Side-chain replacements in a minibinder against an EfeO-type cupredoxin-like protein

A tyrosine on a target loop, offering both an aromatic ring and backbone hydrogen bonding, was the most distinctive residue of the site. The target was an EfeO-type cupredoxin-like domain-containing protein from Hyphomicrobiales, and the binder had 90 residues. All structures and outcomes were computed, and none was confirmed by experiment.

Target sequence: MVRLLCPAWLLGLTICPLPTVAAETIRIRIEDLAYTPQHVAAHVGDAVEWTSRDYVAHTATARNREWDVVIPAGGIGRVMLTHAGKVEYYCRYHPNMQGSISVAAPP

Starting binder: QETVKIKIKKSKKALEYLKYNVKNKKERKKIKKYIKKELKKHGITLSDKSIDRMIDSFRILLKNEPDIPPEDKAFWFEKDGKTYKIFHLA

Structure prediction before any mutation:
Amino acid sequence: MVRLLCPAWLLGLTICPLPTVAAETIRIRIEDLAYTPQHVAAHVGDAVEWTSRDYVAHTATARNREWDVVIPAGGIGRVMLTHAGKVEYYCRYHPNMQGSISVAAPP
Amino acid sequence: QETVKIKIKKSKKALEYLKYNVKNKKERKKIKKYIKKELKKHGITLSDKSIDRMIDSFRILLKNEPDIPPEDKAFWFEKDGKTYKIFHLA
Repeated sequence: MVRLLCPAWLLGLTICPLPTVAAETIRIRIEDLAYTPQHVAAHVGDAVEWTSRDYVAHTATARNREWDVVIPAGGIGRVMLTHAGKVEYYCRYHPNMQGSISVAAPP
Repeated sequence: QETVKIKIKKSKKALEYLKYNVKNKKERKKIKKYIKKELKKHGITLSDKSIDRMIDSFRILLKNEPDIPPEDKAFWFEKDGKTYKIFHLA
């Protein structure tokens, strides 16, 4: 192995691996007792972040009981998506407040 | 933590509308106006859409949903470190 110092840019430019698909944060706004967007797509490993503008607390509660996220009034809630499949969810305090997340396997 | 309680006015028509889901556009309008008025006393203005959805949630919650604990069968919100709780007729 030759240890001669090459220009740093040549050694620092090792062939970069193909870019890995980084986990994403899917952002959902809560306003007027509604999730916006109501229906989102994601992948296993993504996070979902709900940011509320409402003066009342909410939840995002999966109907399959996989997760139950409390979102304080004017606050934020998060969950990590760990299983593929379509997840329907609702607010426990406002049952007419509903949404869904279609979770695909990792890309 | 301070809790401010807002009680929906108890009447036969209000009870029928909210708890027994009797159709009544006049009663719905009265309840909306009352909620807006009570919230405004506390410096809170909600959109008409938000108030409509809160009332629809009340009607659902009062249908004896077994997966909703009784303590969650009320609307509440936080402002300036205070908790405001809107009670249904009970």

Each step altered the template, meaning the best design so far. Residues belong to the binder unless marked as the target's.

Step 1. S57->N, L61->M and E78->Y were combined. In helix 3, S57 had touched target H94 and hydrogen-bonded to target N96, while L61 lay against target P95. In strand 1, E78 had paired backbones with target Y55. The set merited a look because it impaired predicted binding. No reliable pose emerged, and no single replacement could be blamed.

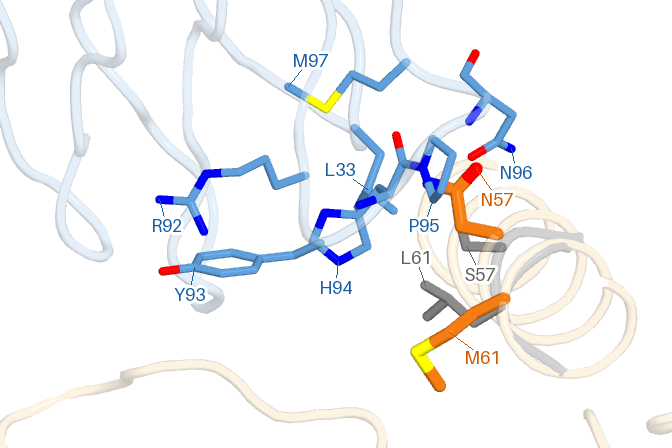
S57->N and L61->M overlaid on the template pose near target H94, P95 and N96, with old side chains gray, new ones orange and target residues blue. Only one of the repeated predictions is pictured each time, with dashes for its possible hydrogen bonds; the text goes by what most predictions agree on, which may be fewer bonds.

Step 2. A14->L, S50->V and D72->A came next. Only S50, in helix 3, had held a steady contact, with target D32. The variant was expected to weaken the complex. Its placement was uncertain; valine may have suited the neighboring carboxylate less than a hydroxyl did.

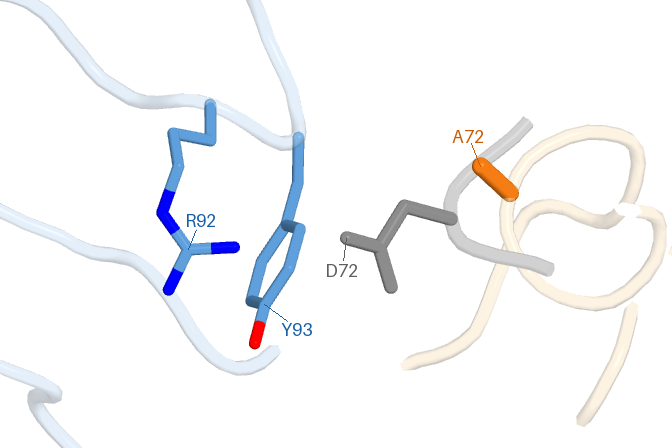
D72->A overlaid on the template pose near target R92 and Y93.

Step 3. R53->Q altered a helix 3 residue that had touched target L33 and made backbone-mediated hydrogen bonds with target D32 and N96. Benchmarked against the template, it ranked lower for predicted binding. With no dependable pose, the cause remained unclear.

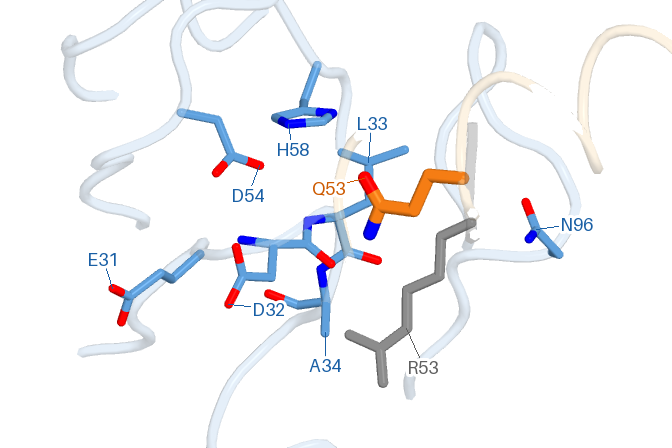
R53->Q overlaid on the template pose near target D32, L33 and N96.

Step 4. K49->E, L61->A and F77->W were scored together. K49 in helix 3 had rested against target D32, L61 against target P95, and F77 in strand 1 against target Y55 and V56. The predicted verdict was a loss. The binder was not confidently placed; charge repulsion at position 49 and reduced nonpolar contact at 61 were both plausible causes.

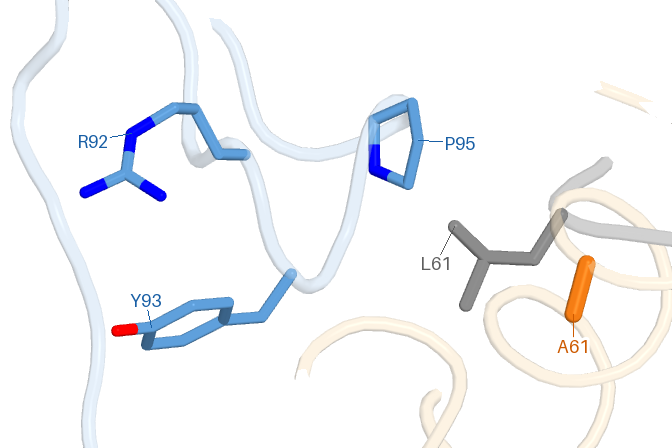
L61->A overlaid on the template pose near target Y93 and P95.

Step 5. K49->F changed only the lysine beside target D32. It was of interest because it impaired modelled binding. No firm pose was found, but the result suggested that a positive side chain suited this acidic neighbor better than an aromatic ring.

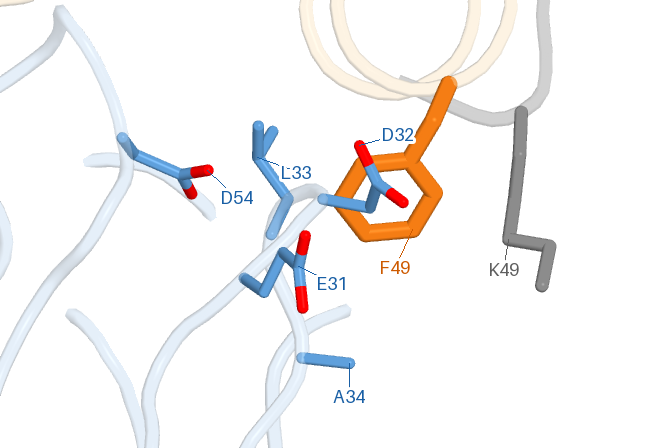
K49->F overlaid on the template pose near target E31 and D32.

Step 6. S47->D, I60->L and F77->L were combined. Loop residue S47 had hydrogen-bonded to target D32, I60 in helix 3 had touched target P95 and N96, and F77 had met target Y55 and V56. A weaker complex was expected. The pose was unresolved, although aspartate at 47 may have repelled target D32.

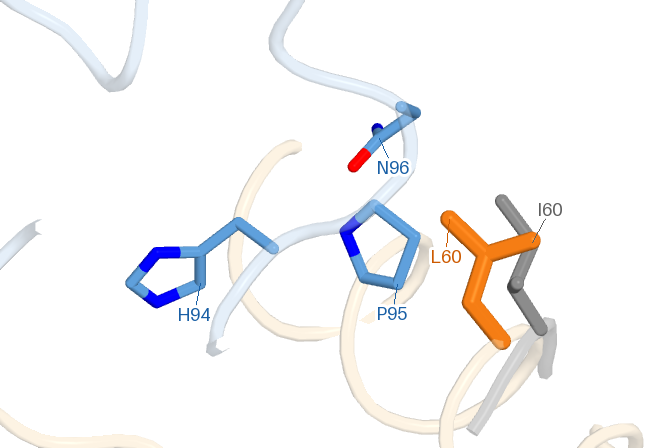
I60->L overlaid on the template pose near target P95 and N96.

Step 7. E78->K reversed the charge of the residue paired with target Y55. Against the template, it ranked lower for predicted binding and gave no trustworthy pose. Because lysine could in principle make the same backbone bond, the original contact did not explain this.

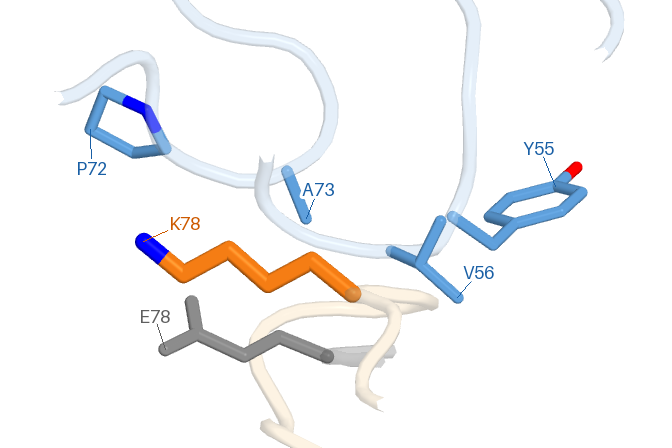
E78->K overlaid on the template pose near target Y55 and A73.

Step 8. L39->A shortened a helix 2 residue with no steady target contact. The predicted verdict was a large gain, and the variant became the template. A39 also stayed clear of the target, but I44 now met target Y55. Contacts were lost between F75 and target H94, W76 and target A57, and F77 and target V56. The effect was presumably indirect, perhaps through repacking within the binder.

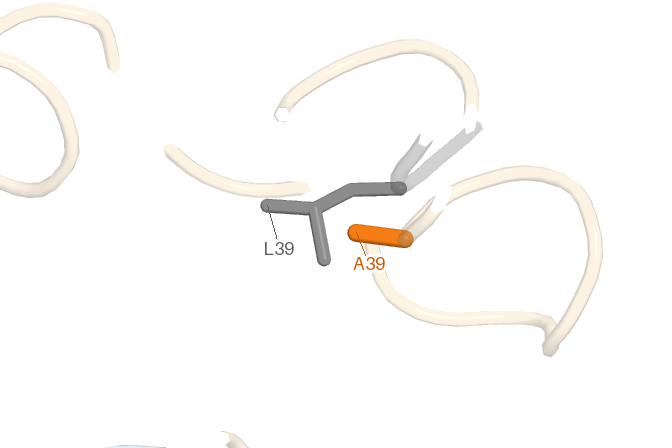
L39->A, with no target residue near enough to draw.

Step 9. S57->T, L61->D and E78->L were combined. S57 had engaged target H94 and N96, L61 target P95, and E78 target Y55 and now also target A73. The set was notable because it severely impaired predicted binding. No reliable pose remained; a carboxylate against the nonpolar proline ring was one possible cause.

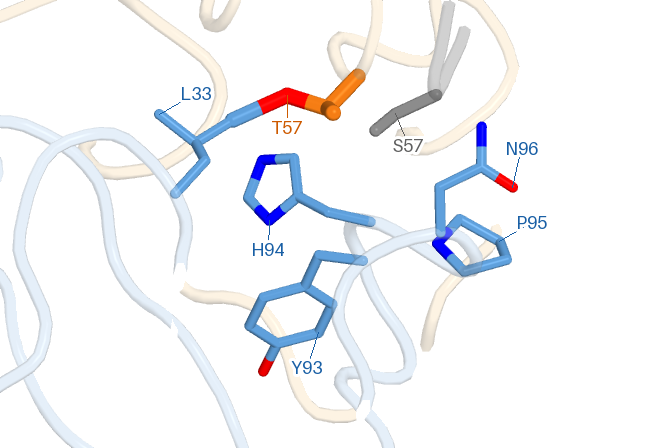
S57->T near target H94, P95 and N96.

Step 10. R53->Q was tested alone on the A39 template, where arginine had bonded to the backbone of target D32 and touched target L33. It was expected to weaken the complex greatly. The binder again lacked a convincing placement, suggesting that this background depended on arginine.

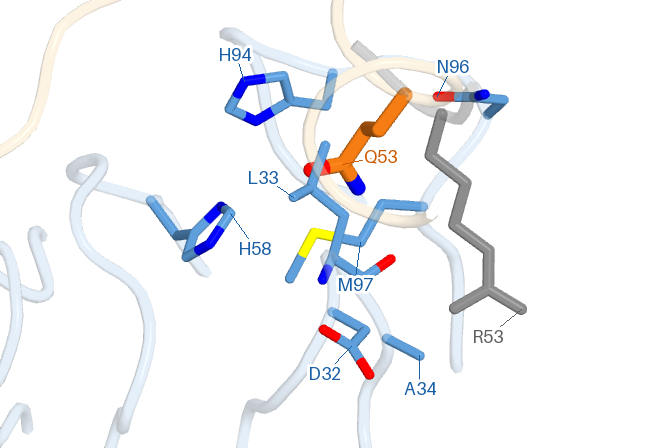
R53->Q overlaid on the template pose near target D32 and L33.

Step 11. P70->E, E71->L and E78->Q were combined. Neither loop residue P70 nor E71 in helix 4 had steady contacts; E78 had paired with target Y55 and touched target A73. The variant ranked above the template for predicted binding, and all three replacements were carried forward. Q78 kept both contacts and added a hydrogen bond to the backbone of target A73, plausibly because an amide can donate where a carboxylate cannot. Positions 70 and 71 still made no steady contact, but K73 reached target Y93, A74 formed a backbone hydrogen bond with target H94, and F77 regained target V56. The credit could not be apportioned.

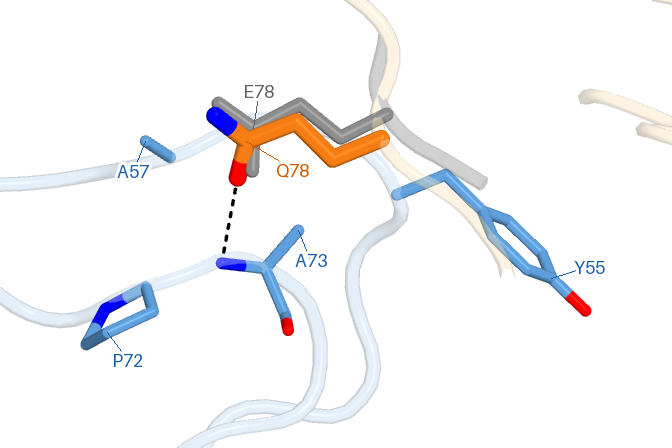
E78->Q near target Y55, P72 and A73.

Step 12. A14->L, I31->L and R53->Q were scored together. A14 in helix 1 and I31 in helix 2 had no steady contacts, whereas R53 had engaged target D32, L33 and N96. The predicted verdict was a loss. Q53 touched target L33 and hydrogen-bonded to its backbone and to target N96. The bonds from position 53 to target D32 and from Q78 to target A73 disappeared, and either loss may have contributed.

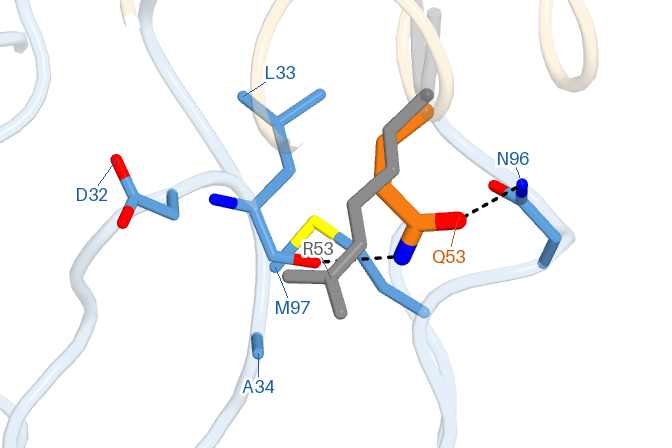
R53->Q near target D32, L33 and N96.

Step 13. K49->I, R53->L and F77->W altered residues that had contacted, respectively, target D32; target D32, L33 and N96; and target Y55 and V56. The set deserved attention because it sharply impaired modelled binding. I49 only grazed target D32, L53 kept just target L33, W77 kept just target V56, and I60 lost target N96. Nonpolar side chains at 49 and 53 probably served this polar patch poorly.

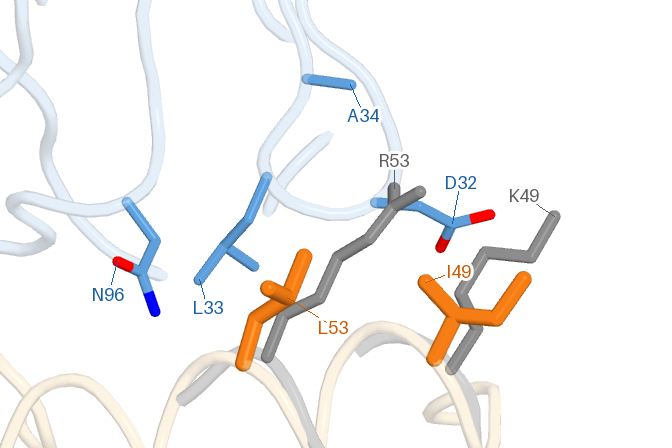
R53->L and K49->I near target D32, L33 and N96.

Step 14. L61->I, K73->L and Q78->R were combined. L61 had touched target P95, K73 in helix 4 target Y93, and Q78 target Y55 and A73. A much weaker complex was expected. No credible pose was obtained, and with three contact residues changed, the cause could not be isolated.

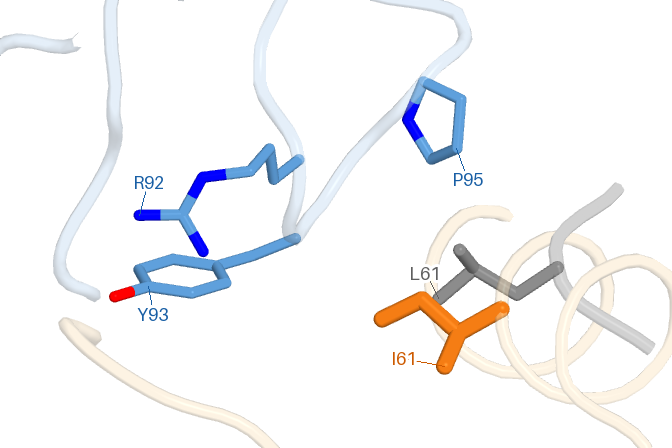
L61->I overlaid on the template pose near target Y93 and P95.

Step 15. R53->Q was combined with W76->E and K85->P. R53 had engaged target D32, L33 and N96; W76 in strand 1 had only brushed target Y55, V56 and A57; K85 in strand 2 had no steady contact. The variant outranked the template for predicted binding, and all three were retained. Q53 bonded to the backbone of target L33 and kept a backbone hydrogen bond with target N96. E76 remained marginal and P85 made no steady contact. A74 traded its bond with target H94 for contact with target Y93, and F77 lost target Y55. Given the earlier results for Q53, the gain probably depended on one or both accompanying replacements, though the contacts did not show how.

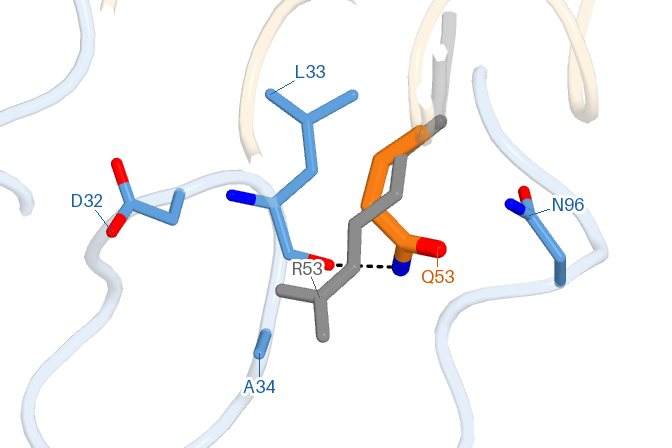
R53->Q near target D32, L33, A34 and N96.

Step 16. A14->L, N21->P and D72->A were scored, all at positions without steady target contact. The predicted verdict was roughly neutral, and the template was kept. The new residues also stayed off the target, which may explain the tolerance.

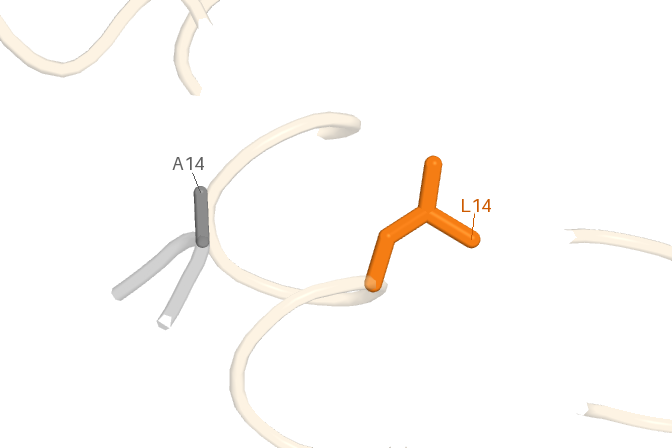
A14->L, with the template overlaid on the new pose and no target residue in range.

Step 17. N21->P, Y34->F and F58->Y altered helices 1, 2 and 3 at positions lacking steady target contact. The set was instructive because it impaired predicted binding. None of the new residues engaged the target. A74 returned from target Y93 to target H94, while Q53 lost its bond with target N96 and Q78 its bond with target A73. Since P21 had been tolerated in step 16, the aromatic replacements may have shifted the helices.

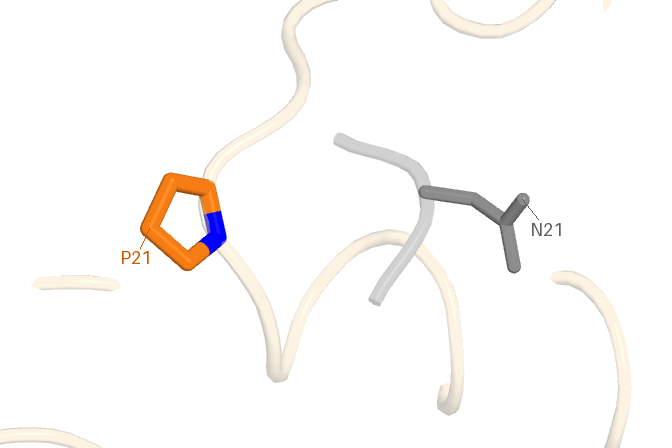
N21->P, with the template overlaid on the new pose and no target residue in range.

The best design was that of step 15, carrying L39->A, R53->Q, P70->E, E71->L, W76->E, E78->Q and K85->P. It ranked far above the start for predicted binding, with a confidently modelled interface.

Final binder: QETVKIKIKKSKKALEYLKYNVKNKKERKKIKKYIKKEAKKHGITLSDKSIDQMIDSFRILLKNEPDIPELDKAFEFQKDGKTYPIFHLA

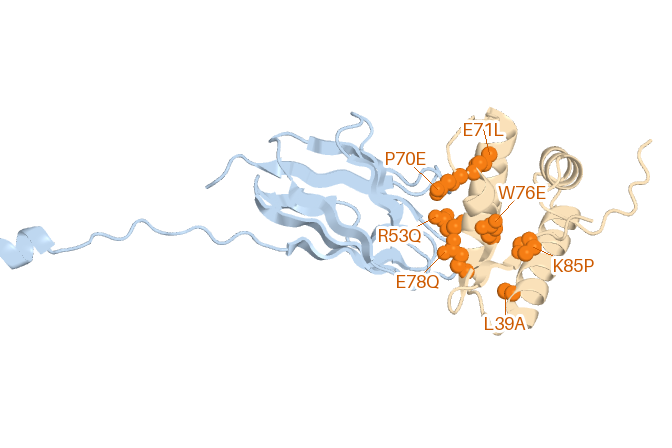
The final complex, with the target pale blue, the binder pale orange and side chains differing from the start as orange spheres.

The predictions favored a binder spanning three target patches. At target D32 and L33, they favored hydroxyls at 47 and 50, lysine at 49, a hydrogen-bonding side chain at 53 and nonpolar M54. Glutamine served at 53 only alongside E76 and P85. Along target R92 to N96, the final model placed small, polar S57 at target H94 and N96, aliphatic I60 and L61 on target P95, I68 and P69 at target R92, and E70, K73 and A74 around target Y93. At target Y55, V56 and A73, it used I44, F77, K79 and the backbone and amide of Q78. Away from the interface, alanine at 39 was strongly preferred to leucine. The predictions disfavored phenylalanine at 49 and lysine at 78 and, on the weaker evidence of combined replacements, acidic or nonpolar substitutes facing target D32 and any tested departure from L61 or F77.